# Fitting a minibinder to a DUF952 domain-containing protein

This site on a DUF952 domain-containing protein from Chloroflexota poses a problem of mixed chemistry. Leucine, valine and aromatic side chains lie among polar helical residues and loops rich in aspartate. A binder has to cover the greasy surface while compensating any polar groups that it strips of water.

The target sequence: MGGAGGSVFRWSISVNVIYHLVHADYWRDLDPTAPYLPADFESDGFTHCTRGLDLLIQVANTYYRDVDGEFLLLEIVESLVSAEVKYEDGFPHIYGPLNRDAIVAIHKMPRHADGCFEAPVNPIKTSSPLVAAG

The starting minibinder, 73 residues long: QAKKLSQEEYNEYRAILAEEYGYTKEDLLNDQEARIQFNFKVFDFFKKEFGIRLTPSQSQAKFNAFLEALKKQ

Structure prediction before any mutation:
């Protein structure tokens, strides 16, 4: 009966999730077989993300509260992103097309009648113990 | 009402707002969290007072220019 020990050393891969906000109308019109580029990628040169959901909500309420329509939250595993991710003043920026297999969840952003966003209600409500151990 | 401001005018307002909100030069140069939260407050001020609706990229670019000017003082 094989009792071969497992590897003593593995990459301790912490799963870093980063978040991106996109208007639902724009998302719907994209070719789902192509990598993702945000509407303003040509002018910006990168895709805006946040580390942390609370910061994403602040971005939403600061920049998008009075923009009509539904928005989507893309949940992205940073280590799966093939393009370069640079952290600039605390914000992860994706410098290139976003491979869709890095997007692990898409949530509708709940909004109050006054346009204010709140965190989406999802099956994953609590932080992963893996994230908390980091 | 939407109003256009020059970078110089943006910088002047940002300096005034830093004093009003209690952010020091050292806070803005050395504390990333302070910079993030200050920039959110500044964006809200310009939106409320002038109807200015910058994209996140445009807002960050104007703030980065302010920070560069601050470093030179």

All structures and binding effects described here were computed, and none has been tested experimentally.

In the starting model, the binder met the target with helices 3 and 4 and the loop between them. Each round mutated the best design so far, the current lead, and was judged against it.

## Round 1: Q to T at position 37

Binder Q37, on helix 3, made a hydrogen bond to target Q58. Mutating it to threonine probably impaired binding, by the computed estimate, and the starting design remained the lead. The threonine could not be placed reliably, so any explanation is tentative, but its shorter side chain may have been unable to reach Q58.

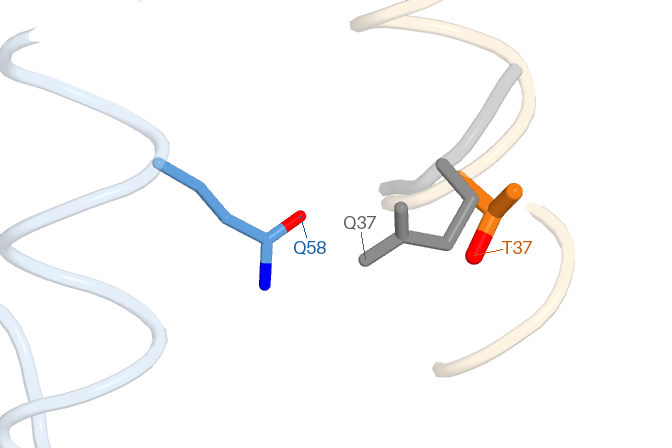
Q to T at binder position 37 beside target Q58, with the old side chain in gray, the new one in orange and the target in blue. Dashes in these pictures mark polar contacts in a single prediction; the text goes by what most predictions agree on, which may be fewer bonds.

## Round 2: S to N at position 57

On helix 4, binder S57 formed hydrogen bonds with target D44 and H48. The predicted verdict on asparagine was neutral for binding, so serine stayed. Asparagine kept the bond to target D44 and rested against that residue and F46, but gave up the bond to H48. The extra packing, with some gained elsewhere, may have roughly offset that loss.

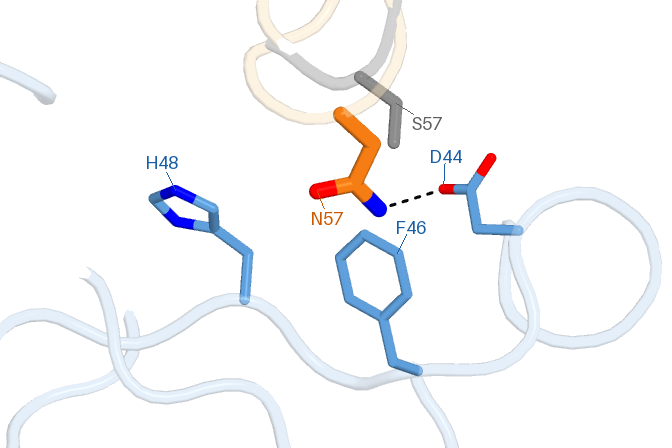
S to N at binder position 57, with target D44, F46 and H48.

## Round 3: F to H at position 43

Binder F43, on helix 3, lay against target T62 and Y63. The histidine variant was predicted to engage the target more strongly than the current lead, and it took over as lead. Histidine touched the same residues, while binder F40 lost its contact with target Y63, so the contacts alone do not explain the gain. Perhaps a more polar side chain was better suited to these hydroxyl-bearing neighbors.

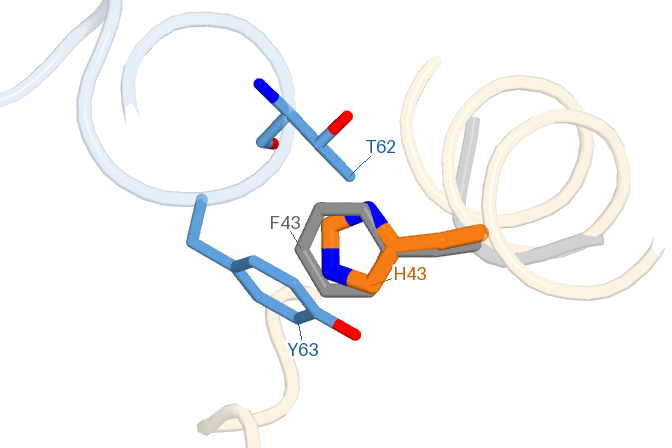
F to H at binder position 43, with target T62 and Y63.

## Round 4: V to A at position 42

Binder V42, also on helix 3, had no persistent contact with the target. Judging by the models, alanine probably improved binding by a large margin, and it was carried forward.

Alanine made no lasting contact either. Elsewhere, binder F40 regained target Y63, and binder Q60 settled against target D89 as binder Q32 let go of it. Alanine is smaller than valine and a better helix former, so it may have helped helix 3 seat itself.

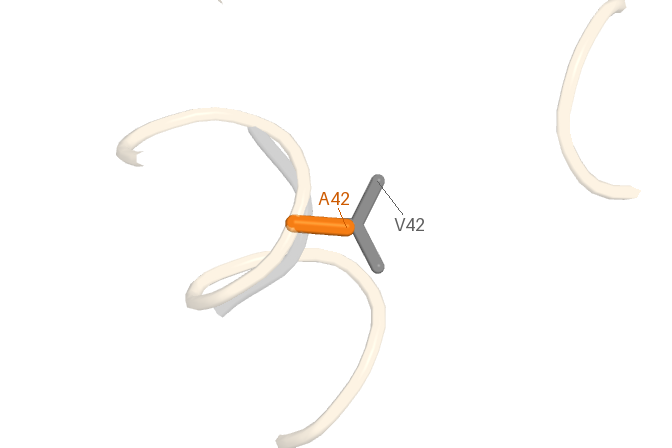
V to A at binder position 42, with no target residue near enough to show.

## Round 5: F to H at position 40

From helix 3, binder F40 spanned target L55, Q58, V59, T62 and Y63. Histidine was computed to be strongly destabilizing for binding and was discarded. It held on to Q58, T62 and Y63 but lost the aliphatic L55 and V59. Binder Q32 also parted from target G90, and binder S57 lost its bond to target H48. A smaller, polar ring was presumably a poor cover for this hydrophobic patch.

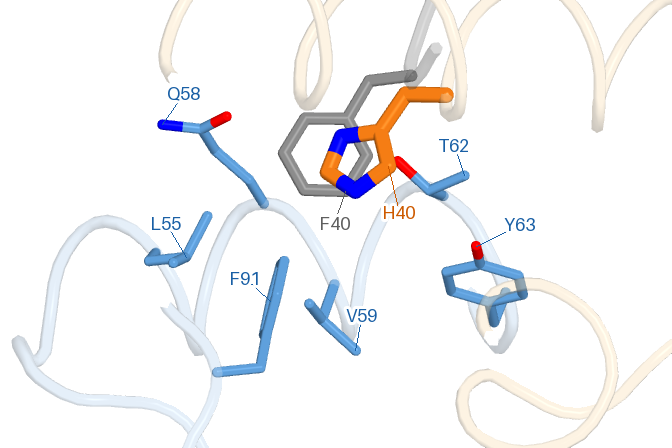
F to H at binder position 40, with target L55, Q58, V59, T62, Y63 and F91.

## Round 6: Q to E at position 60

Binder Q60, on helix 4, leaned on target D89. In the prediction, the glutamate variant engaged the target about as strongly as the current lead, which was retained. Glutamate left D89, as like charges might, and formed hydrogen bonds with target H48 and H93. However, the bonds from binder S57 to target H48 and from binder Q32 to the target G90 backbone disappeared, suggesting an even trade.

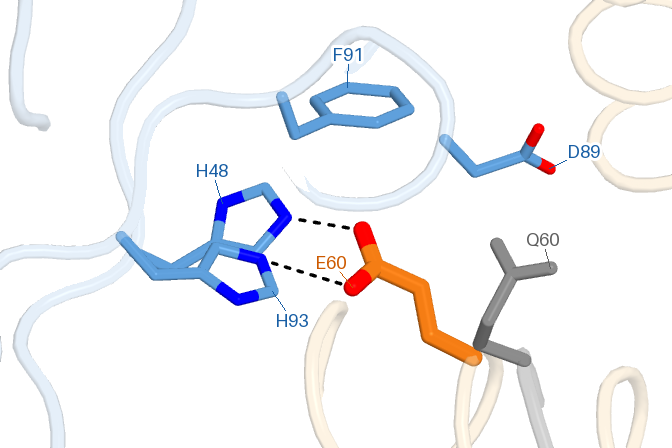
Q to E at binder position 60, with target H48, D89, F91 and H93.

## Round 7: R to Y at position 14 and I to E at position 16

Binder R14 and I16 sat on helix 1, neither in sustained contact with the target. Mutating them to tyrosine and glutamate, respectively, was predicted to improve binding, and both mutations entered the lead. Neither new residue took hold of the target, and the interface contacts were unchanged. An effect on the binder's fold or overall charge is conceivable, but the gain cannot be assigned to either mutation alone.

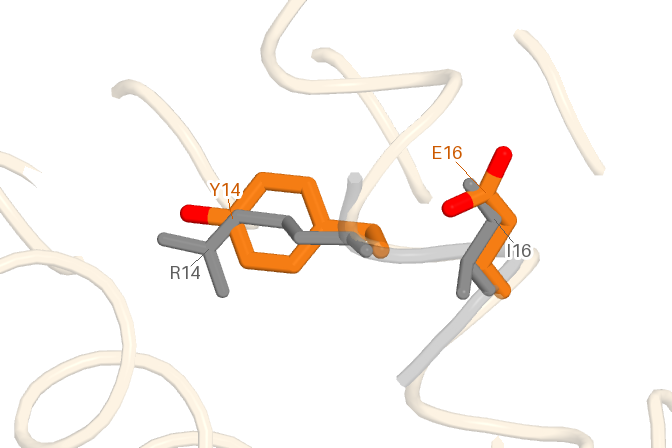
R to Y at binder position 14 and I to E at position 16, with no target residue near enough to show.

## Round 8: Q to F at position 37

Binder Q37 still made its hydrogen bond to target Q58. The computed verdict on phenylalanine was destabilizing for binding, and glutamine stayed. The ring lay against Q58 but could not replace the bond. Together with the threonine result, this suggests that the position needs both reach and a polar tip.

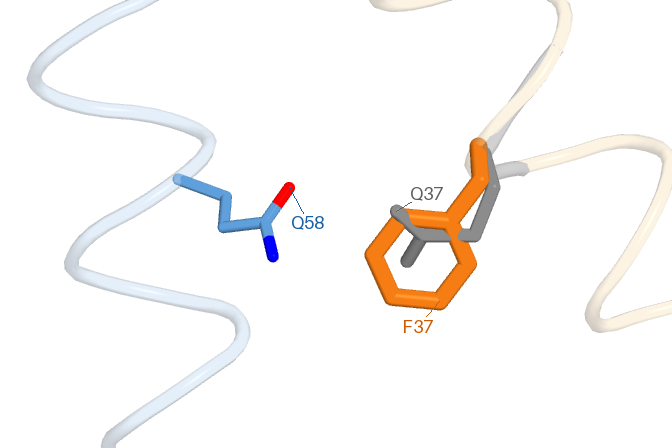
Q to F at binder position 37, with target Q58.

## Round 9: D to K at position 44 and Q to S at position 60

The binder's own D44, on helix 3, only grazed target T62, while binder Q60 rested on target D89. The variant with lysine and serine at these positions was predicted to engage the target less strongly than the current lead and was dropped. Lysine made fuller contact with T62, serine found no regular partner, and binder S57 lost its bond to target H48. This round alone could not show which mutation was responsible.

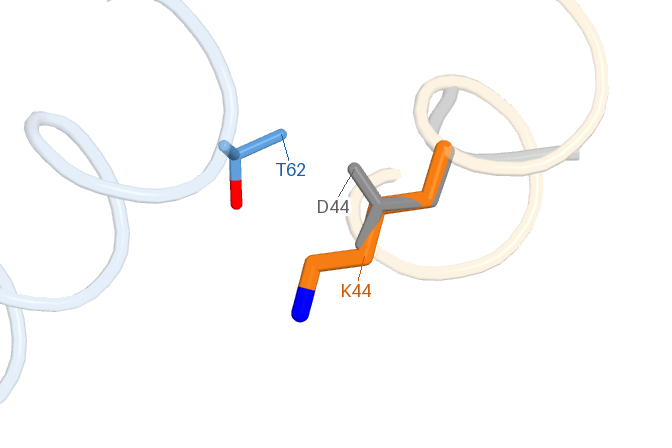
D to K at binder position 44, with target T62.

## Round 10: F to P at position 40

Binder F40 covered the target's helical patch of L55, Q58, V59, T62 and Y63. Proline probably impaired binding severely, according to the models, and was rejected. Of those partners it retained only T62. Binder I36 also lost target F91, and binder Q37 lost its bond to target Q58. Besides removing the aromatic ring, proline lacks a backbone NH and may have distorted helix 3.

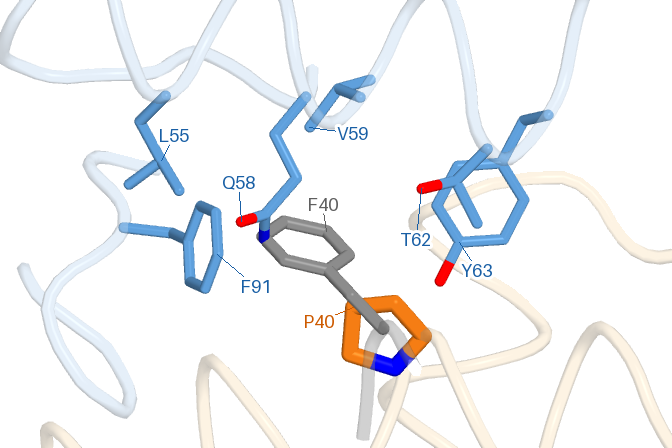
F to P at binder position 40, with target L55, Q58, V59, T62, Y63 and F91.

## Round 11: N to Y at position 64

Binder N64, on helix 4, made only glancing contact with target D89. Tyrosine came out as destabilizing for binding in the calculation, leaving the lead unchanged. Its ring pressed against D89, but binder Q60 lost that contact and binder Q32 lost its bond to the target G90 backbone. The added bulk may have disturbed the fit around this target loop.

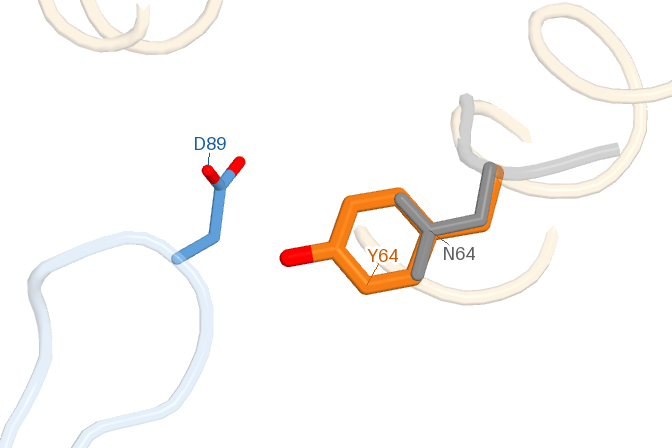
N to Y at binder position 64, with target D89.

## Round 12: D to K at position 44

Binder D44, which just brushed target T62, was now mutated by itself. The lysine variant engaged the target less strongly than the current lead in the prediction and was not kept. As in round 9, lysine lay against T62, while binder S57 lost its bond to target H48 and binder position 60 lost target D89. Lysine was therefore enough to incur a penalty without the serine mutation, possibly by shifting how helix 4 met the target.

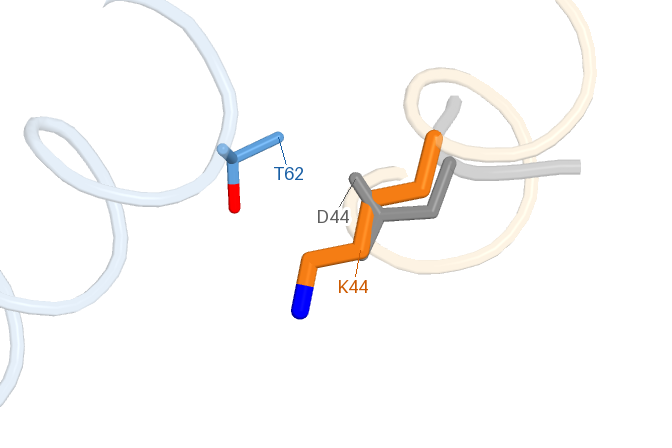
D to K at binder position 44, with target T62.

## Round 13: P to I at position 56

Binder P56, on helix 4, sat against target Y63. Isoleucine probably made little difference to modeled binding, so proline stayed. The new side chain reached target H48 and Y64 as well as Y63. That wider contact brought no evident benefit, perhaps because proline's rigidity near the start of a helix was worth as much.

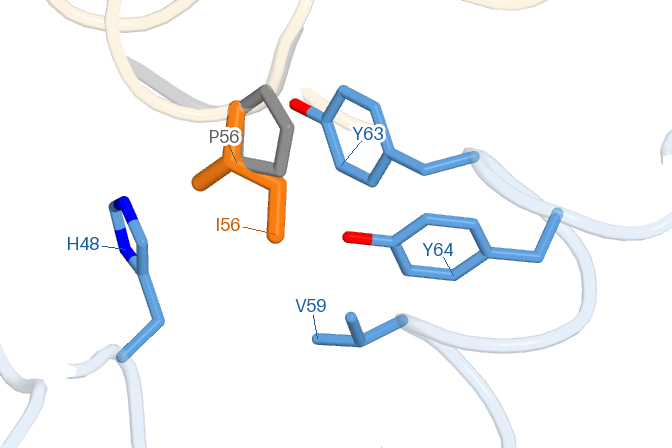
P to I at binder position 56, with target H48, V59, Y63 and Y64.

## Round 14: I to Y at position 36

Binder I36, on helix 3, nestled against target G90 and F91. The predicted verdict on tyrosine was strongly destabilizing for binding, and isoleucine was retained. Tyrosine kept F91 and reached target L55 but lost G90, while binder Q60 came away from target D89. The long ring was likely too large for a space that suited a compact hydrophobic residue.

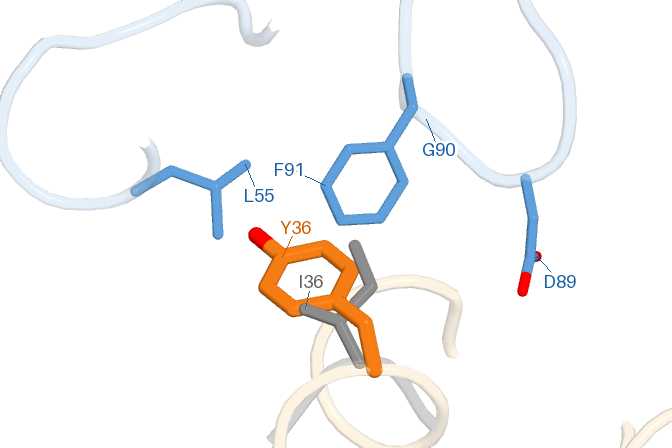
I to Y at binder position 36, with target L55, D89, G90 and F91.

## Round 15: Q to H at position 32

Binder Q32, on helix 3, lay along target D89 and G90 and made a hydrogen bond to the G90 backbone. The histidine variant was computed to engage the target far less strongly than the current lead and was set aside. Histidine only skimmed those residues, and the bond was gone. Its rigid ring apparently could not put a polar group where the flexible glutamine had.

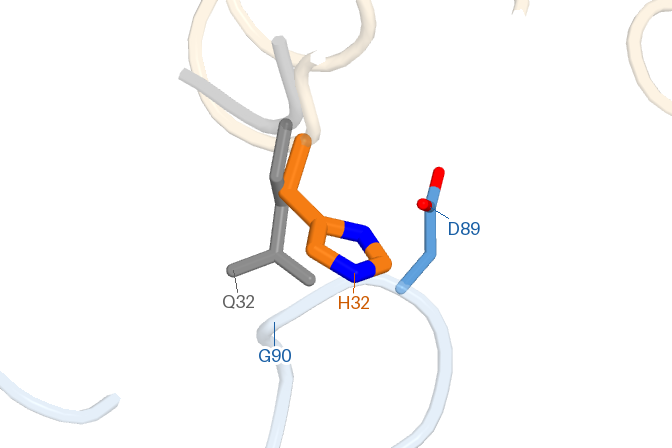
Q to H at binder position 32, with target D89 and G90.

## Round 16: H to Q at position 43

Binder H43 was in contact with target T62 and Y63. Glutamine probably made no real difference to predicted binding, and histidine stayed. Glutamine kept the same partners, and binder P56 picked up target Y64. Since histidine had outperformed phenylalanine, this suggests that polarity mattered more here than an aromatic ring.

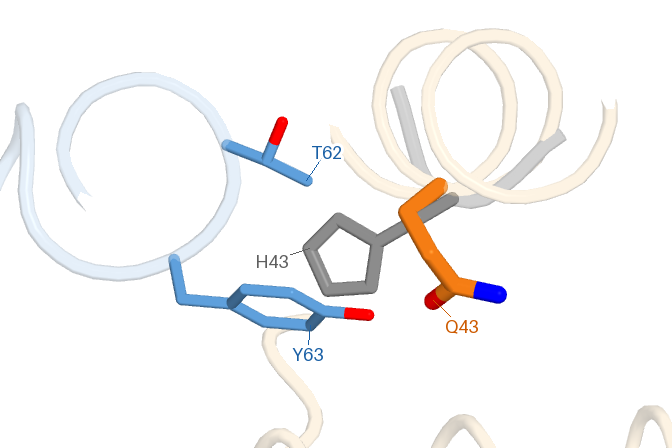
H to Q at binder position 43, with target T62 and Y63.

## The final design

The best design was the lead established in round 7, predicted to bind far better than the start. It carried F to H at position 43, V to A at position 42, R to Y at position 14 and I to E at position 16.

Its sequence: QAKKLSQEEYNEYYAELAEEYGYTKEDLLNDQEARIQFNFKAHDFFKKEFGIRLTPSQSQAKFNAFLEALKKQ

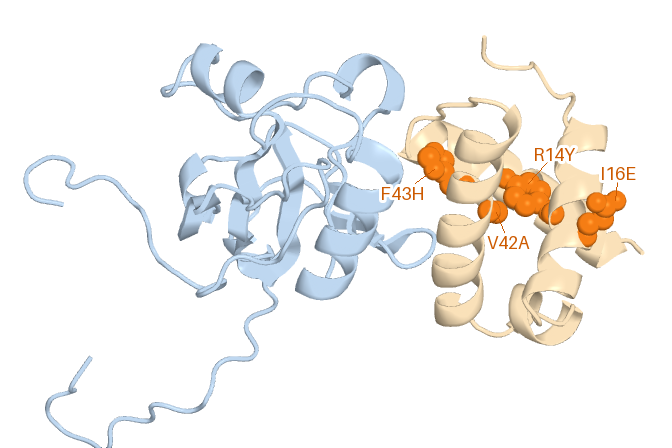
The final complex, with the target in pale blue, the binder in pale orange and the side chains that differ from the start as orange spheres.

## What this target wants from a binder

The predictions favor a hydrophobic center on helix 3, with phenylalanine at binder position 40 covering the patch around target L55 and V59, and a compact isoleucine at 36 against target G90 and F91. Beside these they favor long, flexible hydrogen-bonding side chains: glutamine at 32 for the target G90 backbone, and glutamine at 37 for target Q58. At binder position 43, a polar histidine or glutamine suits target T62 and Y63.

Around that center, the final model paired binder K47 and R53 with target D66 in salt bridges, and binder S59 with target Y63 in a hydrogen bond, although these positions were never varied. Binder positions 56, 57 and 60 tolerated isoleucine, asparagine and glutamate, respectively, without gain. Outside the direct contacts, the predictions favor alanine at 42, and tyrosine at 14 together with glutamate at 16.

They argue against histidine or proline at binder position 40, tyrosine at 36 or 64, lysine at 44, and replacements at 32 or 37 that give up the hydrogen bond. In these models, new contacts did not pay when they came at the expense of existing hydrogen bonds.